# Fitting a helical minibinder to an ArsR-family regulator

The site on this bacterial ArsR-family transcriptional regulator is a long, mostly helical surface where methionine, leucine and alanine are interspersed with charged residues. A binder has to cover the nonpolar stretches while leaving each charge with either water or a partner.

Target sequence: MTPLAPTDAEEMRSHATDAAQLLKAMANEKRLMILCMLAGGEQAVSDINAGMELSQSALSQHLAVLREEGLVQTRRSAQTIYYSLSPGPVQDIIAVLHRIYCVAP

The starting design is a two-helix minibinder of 71 residues: SNFYFFSEKEKEFFKELGELLEKLADRIKEIIEKFEKLLAEGNSKEAIEQFIKDMAEVAQILIDFLEEKAQ

All structures and binding changes here are computational predictions rather than experimental observations.

The binder's first helix supplies most of the starting interface, including salt bridges to target Glu53, Lys24 and Arg13. Each mutant is made from, and compared with, the best design so far, called the parent.

## F3T and F35I

Predicted affinity decreases with F3T and F35I. In the first helix, binder Phe35 rests on target Ala9 and Met12, whereas isoleucine meets Arg13, which loses its salt bridge to binder Glu36. In the binder's N-terminal loop, Thr3 gains a contact with target Ala50. The lost ring may be the cost, but neither mutation is isolated. Both are dropped.

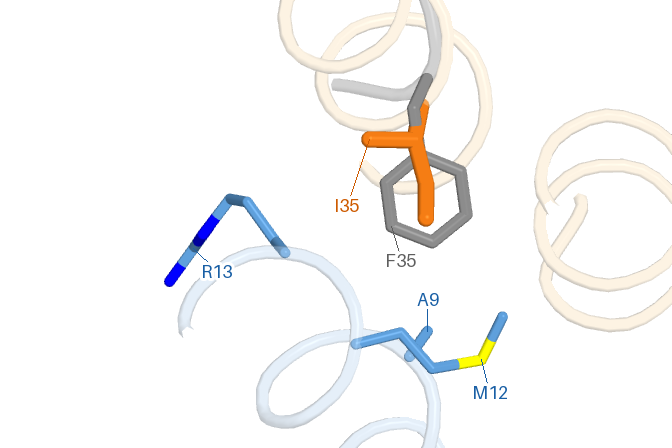
F35I, with the old side chain in gray, the new one in orange, and target Ala9, Met12 and Arg13 in blue. In every panel, a dashed line is a polar contact in that particular model; the text goes by what most predictions agree on, which may be fewer bonds.

## L17Y and F35V

L17Y with F35V gives a large predicted loss. In the parent's first helix, Leu17 lies against target Leu32 and Leu97. Tyrosine could crowd that nonpolar spot, while valine removes the ring at binder position 35. The mutant cannot be placed reliably on the target, so these explanations are tentative. The parent stays.

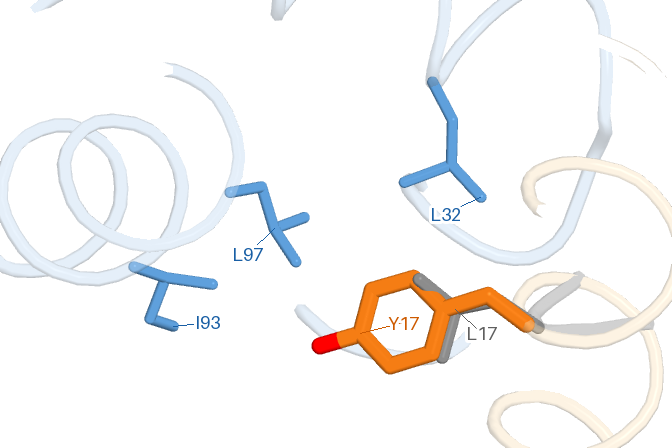
L17Y with target Leu32, Ile93 and Leu97.

## A25E and I28V

The A25E, I28V mutant is predicted to bind more weakly. Midway along the binder's first helix, Glu25 trades target Leu23 for Ala20, and the shorter Val28 keeps Ala20 but loses Ala16. The salt bridge from binder Glu22 to target Lys24 also disappears. The original pair seems a closer fit to this alanine-rich stretch and is retained.

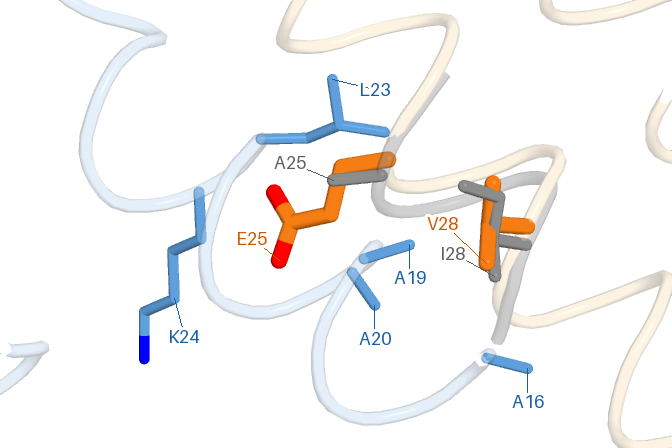
I28V and A25E with target Ala16, Ala20, Leu23 and Lys24.

## K11L and L66F

K11L plus L66F is inferior by the score and is set aside. Binder Leu11, in the first helix, touches target Met33 but cannot reproduce lysine's salt bridge with Glu53. In the second helix, binder Phe66 turns a marginal contact with target Leu97 into a fuller one. The added nonpolar contact may not repay the lost charge pair.

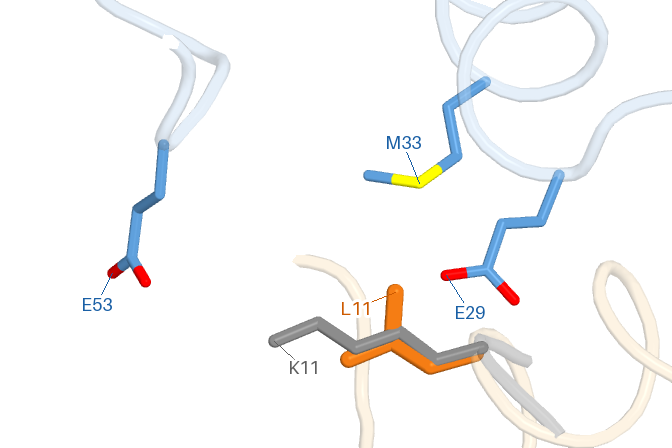
K11L with target Glu29, Met33 and Glu53.

## F14Y, G18D and I48F

Predicted binding is far weaker with F14Y, G18D and I48F, and no dependable complex emerges. In the parent, Phe14 nestles among target Glu29, Leu32, Met33 and Cys36. Binder Gly18 skims target Ala27, Asn28 and Leu32, while Ile48 in the second helix meets target Leu4 and Met12. Added bulk or polarity could disturb any of these sites. None of the three is kept.

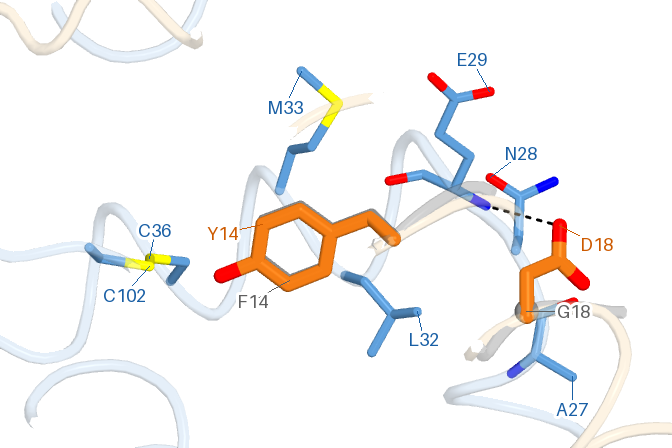
F14Y and G18D with target Ala27, Asn28, Glu29, Leu32, Met33 and Cys36.

## F6V and L24I

F6V and L24I bring a predicted loss, leaving the parent in place. From the binder's loop, Phe6 spans target Met33, Cys36 and Met37. Valine reaches only Met33, although binder Phe3 picks up Met37. Binder position 24 grazes target Leu23 either way, but its neighbour Ala25 loses that contact. The smaller loop side chain is a plausible cause.

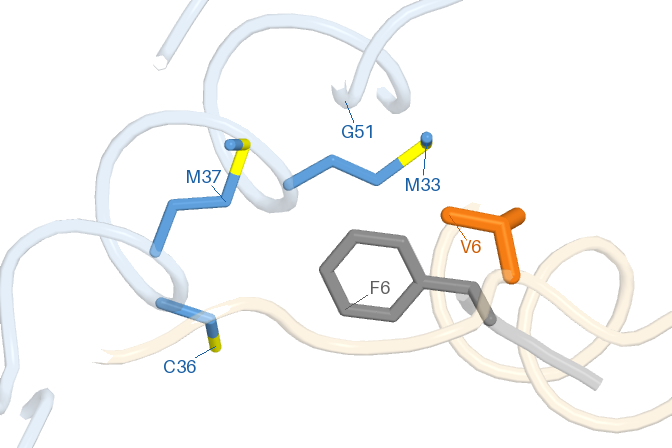
F6V with target Met33, Cys36 and Met37.

## G18W and K29I

With G18W and K29I, predicted affinity decreases sharply, and the pair is discarded. Both first-helix positions make only light contact in the parent, Gly18 near target Ala27 and Lys29 near target Ala20. The mutant's placement is uncertain, but glycine may allow a close approach that tryptophan blocks.

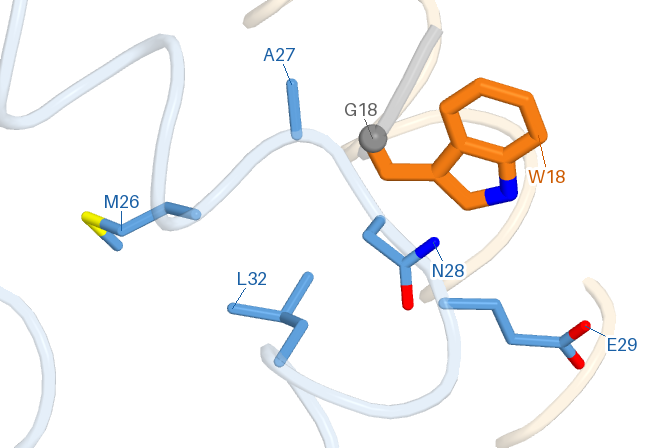
G18W with target Ala27, Asn28 and Leu32.

## F13W and G18F

F13W with G18F is far inferior by the score, so the parent stands. Binder Phe13 originally leans on target Tyr101, and the mutant's contacts cannot be assigned. Every replacement of binder Gly18 so far accompanies a large predicted loss, which suggests a shortage of space, although each comes with other mutations.

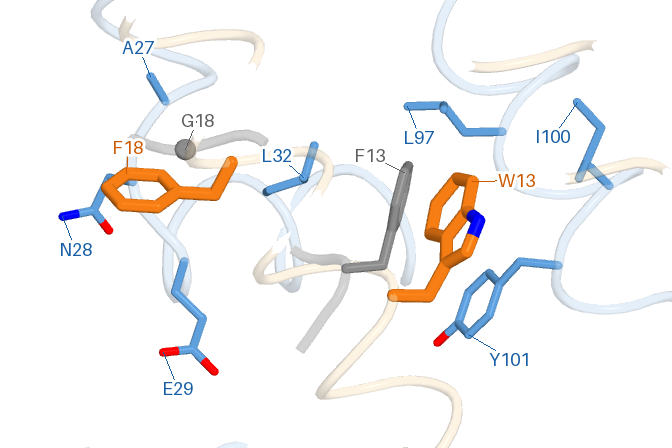
G18F and F13W with target Ala27, Leu32, Leu97 and Tyr101.

## F5H and L66M

F5H and L66M leave predicted affinity about level. Binder loop position 5 has no lasting partner before or after. Binder Met66 settles against target Leu97 and gains a backbone hydrogen bond with Tyr101. Further contacts appear elsewhere, yet they bring no clear benefit, and neither mutation is adopted.

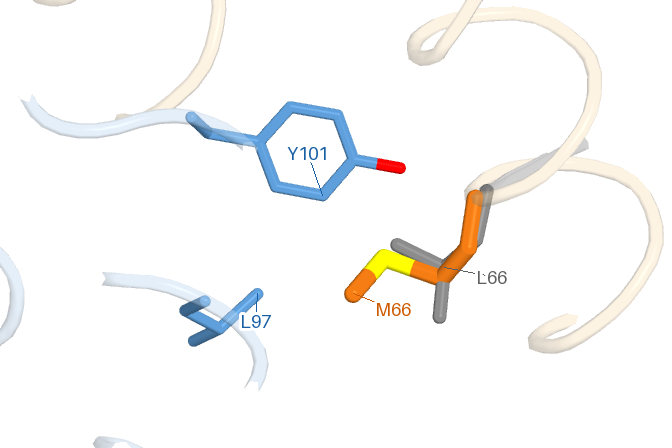
L66M with target Leu97 and Tyr101.

## Y4S, E10Q and E22D

Predicted affinity increases with Y4S, E10Q and E22D. Early in the first helix, binder Glu10 only brushes target Tyr101, whereas Gln10 hydrogen-bonds to its backbone. Binder Lys69 and Ala70 also engage that tyrosine. Binder Asp22 preserves the salt bridge to target Lys24, and Ser4 stays peripheral in the loop.

An amide can donate a hydrogen bond where a carboxylate cannot, which may contribute, though the gain belongs to the set. This mutant becomes the parent.

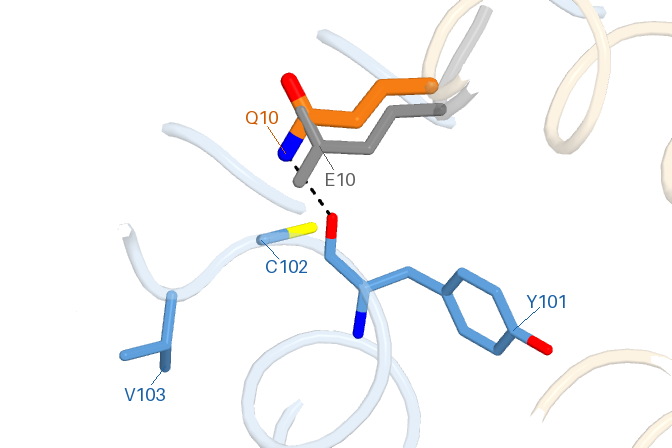
E10Q with target Tyr101, Cys102 and Val103.

## S4D, F6H and L39G

Predicted binding is weaker after S4D, F6H and L39G, which are dropped. Binder His6 gives up phenylalanine's contacts with target Met33 and Met37, and binder Asp4 has no stable partner. Position 39 of the binder's first helix remains marginal. Histidine may be too polar for the methionine patch, much as valine seems too small.

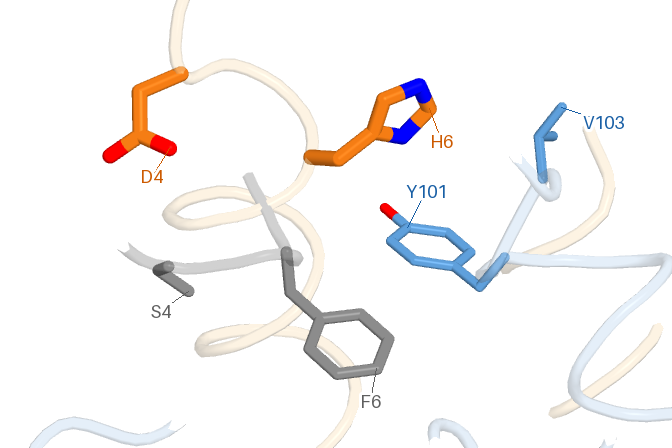
F6H and S4D, with the old binder laid onto the new pose, and target Tyr101 and Val103.

## L24E and K45Q

L24E and K45Q yield a predicted gain and are carried forward. Binder Glu24, like leucine, only grazes target Leu23, and position 45 in the second helix has no persistent contact in either form. Binder Gln10 adds a hydrogen bond to the backbone of target Val103, but contacts at the mutated positions do not explain the result.

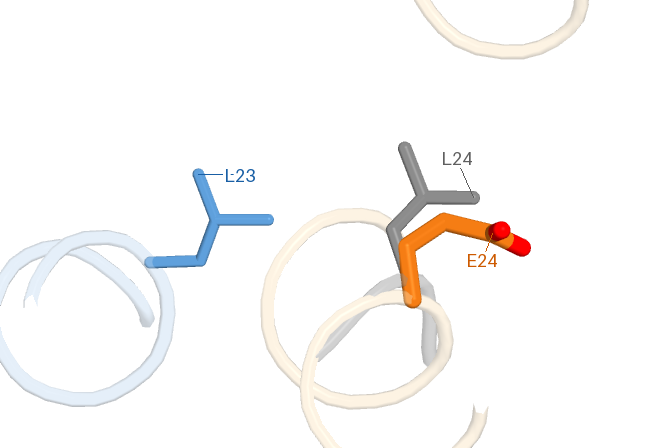
L24E with target Leu23.

## F14R and F35W

The F14R, F35W mutant is predicted to bind far more weakly. Binder Arg14 forms a salt bridge with target Glu29 but loses phenylalanine's contacts with Cys36 and Cys102. Binder Trp35 keeps target Ala9 while exchanging Met12 for Arg13. Charge may suit the mostly nonpolar first site poorly, and a larger ring may not fit the second. The parent is unchanged.

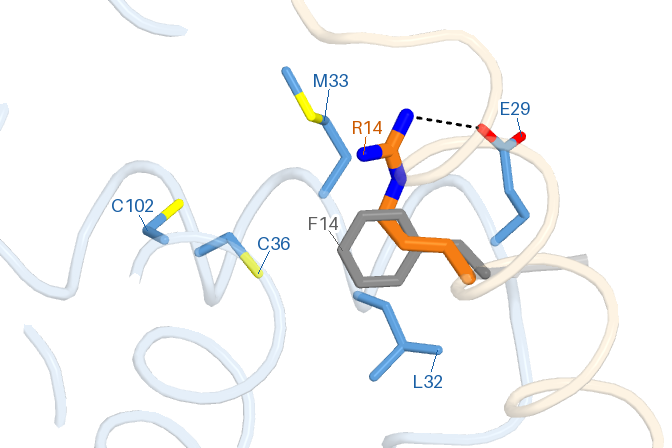
F14R with target Glu29, Leu32, Met33, Cys36 and Cys102.

## F35L and F51L

F35L and F51L lower predicted affinity and are not kept. Binder Leu35 leaves target Ala9 and Met12 for Arg13, as isoleucine does. In the second helix, binder Leu51 holds target Met12 but loses Ala16. The recurring shift suggests that phenylalanine's shape matters at position 35.

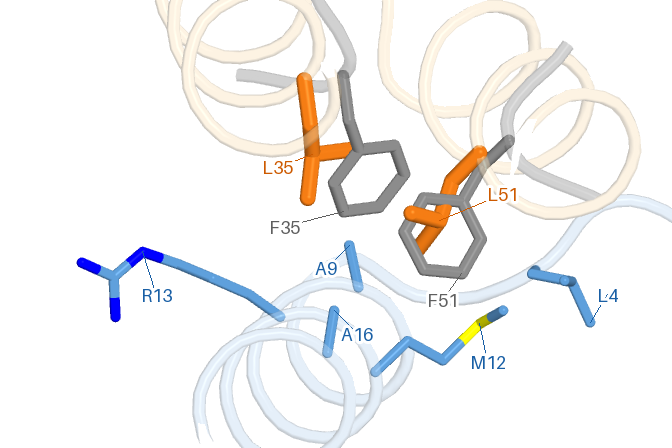
F35L and F51L with target Ala9, Met12, Arg13 and Ala16.

## F6Y, E36Q and A70L

Together, F6Y, E36Q and A70L are inferior by the score, and the parent remains. Binder Tyr6 hydrogen-bonds to the backbone of target Met33 and Met37 and swaps Cys36 for Cys102. Binder Gln36 loses the salt bridge to target Arg13, while binder Leu70 adds a contact with target Ile100. The cost could lie in burying a hydroxyl or in the lost charge pair, but the contacts do not settle it.

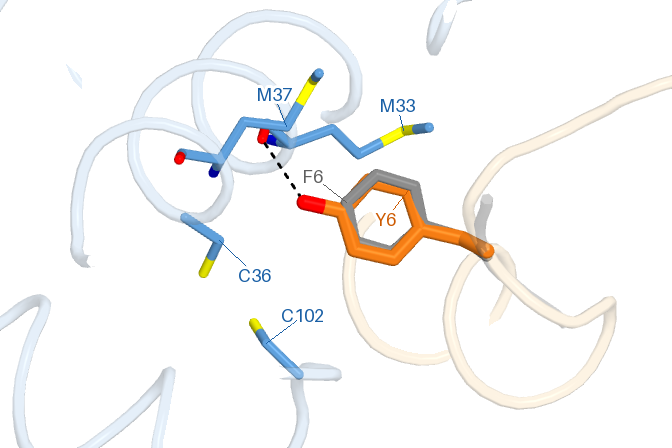
F6Y with target Met33, Cys36, Met37 and Cys102.

## F3L, F13V and E36V

Predicted binding is essentially unchanged by F3L, F13V and E36V, so they are not adopted. Binder Leu3 stays peripheral, and Val13 still reaches target Tyr101. Binder Val36 touches target Arg13 without a salt bridge. That bridge seems dispensable here, which makes it a less convincing explanation for the previous result.

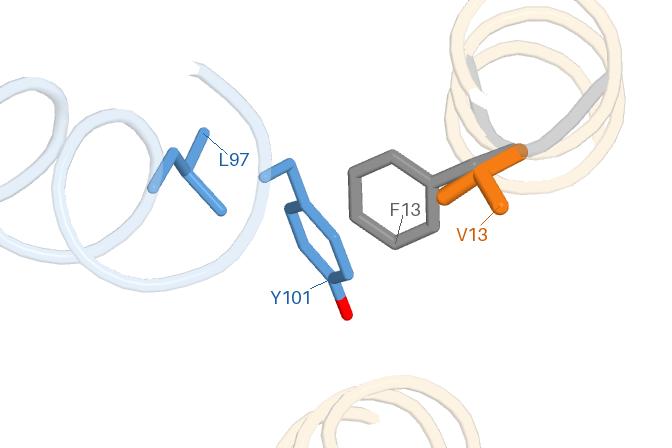
F13V with target Leu97 and Tyr101.

## E36D and F51H

The E36D, F51H mutant is predicted to bind more tightly and becomes the parent. The shorter binder Asp36 retains the salt bridge to target Arg13. Binder His51 keeps a ring against target Met12 but releases Ala16, which binder Met55 now covers. Local repacking may help, though neither mutation can be credited alone.

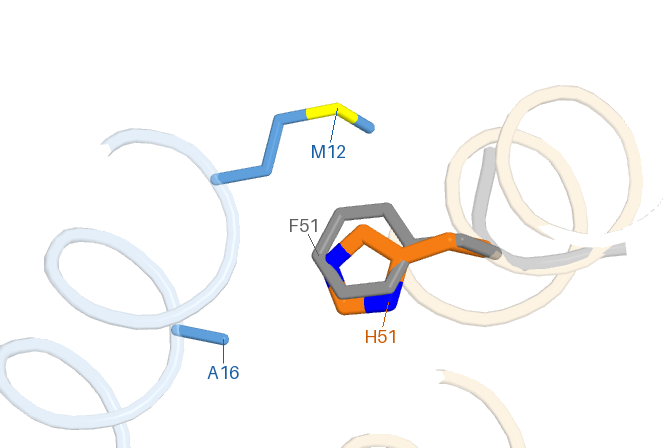
F51H with target Met12 and Ala16.

## The resulting design

The best design carries Y4S, E10Q, E22D, L24E, E36D, K45Q and F51H. Its predicted binding is far stronger than that of the starting design, and its interface is modelled with confidence.

Final sequence: SNFSFFSEKQKEFFKELGELLDKEADRIKEIIEKFDKLLAEGNSQEAIEQHIKDMAEVAQILIDFLEEKAQ

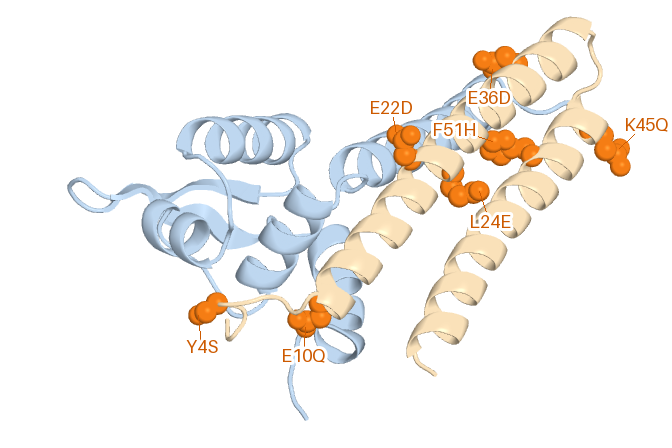
The final complex, with the target pale blue, the binder pale orange and side chains that differ from the start as orange spheres.

## What this target wants from a binder

The predictions favor a closely fitted nonpolar face, although combined mutations make each preference an inference. Binder Phe6 and Phe14 cover the patch around target Met33, and binder Leu17 and Leu21 meet target Leu32. Binder Ala25, Ile28 and Ile32 follow the alanine-rich helix, and Phe35 and Ile48 flank target Met12. Binder positions 13 and 36 appear more tolerant.

Around this core, the favored design offers glutamine at position 10 to the backbone of target Tyr101, lysine at 11 to target Glu53, and aspartates at 22 and 36 to target Lys24 and Arg13. It also accommodates polar residues at 24, 45 and 51.

The predictions argue against enlarging binder Gly18, replacing Phe6, Phe14 or Phe35, and putting bulkier, more polar side chains at 17 or 25. Mutants that gain a polar bond while disturbing the nonpolar core are still predicted to bind more weakly.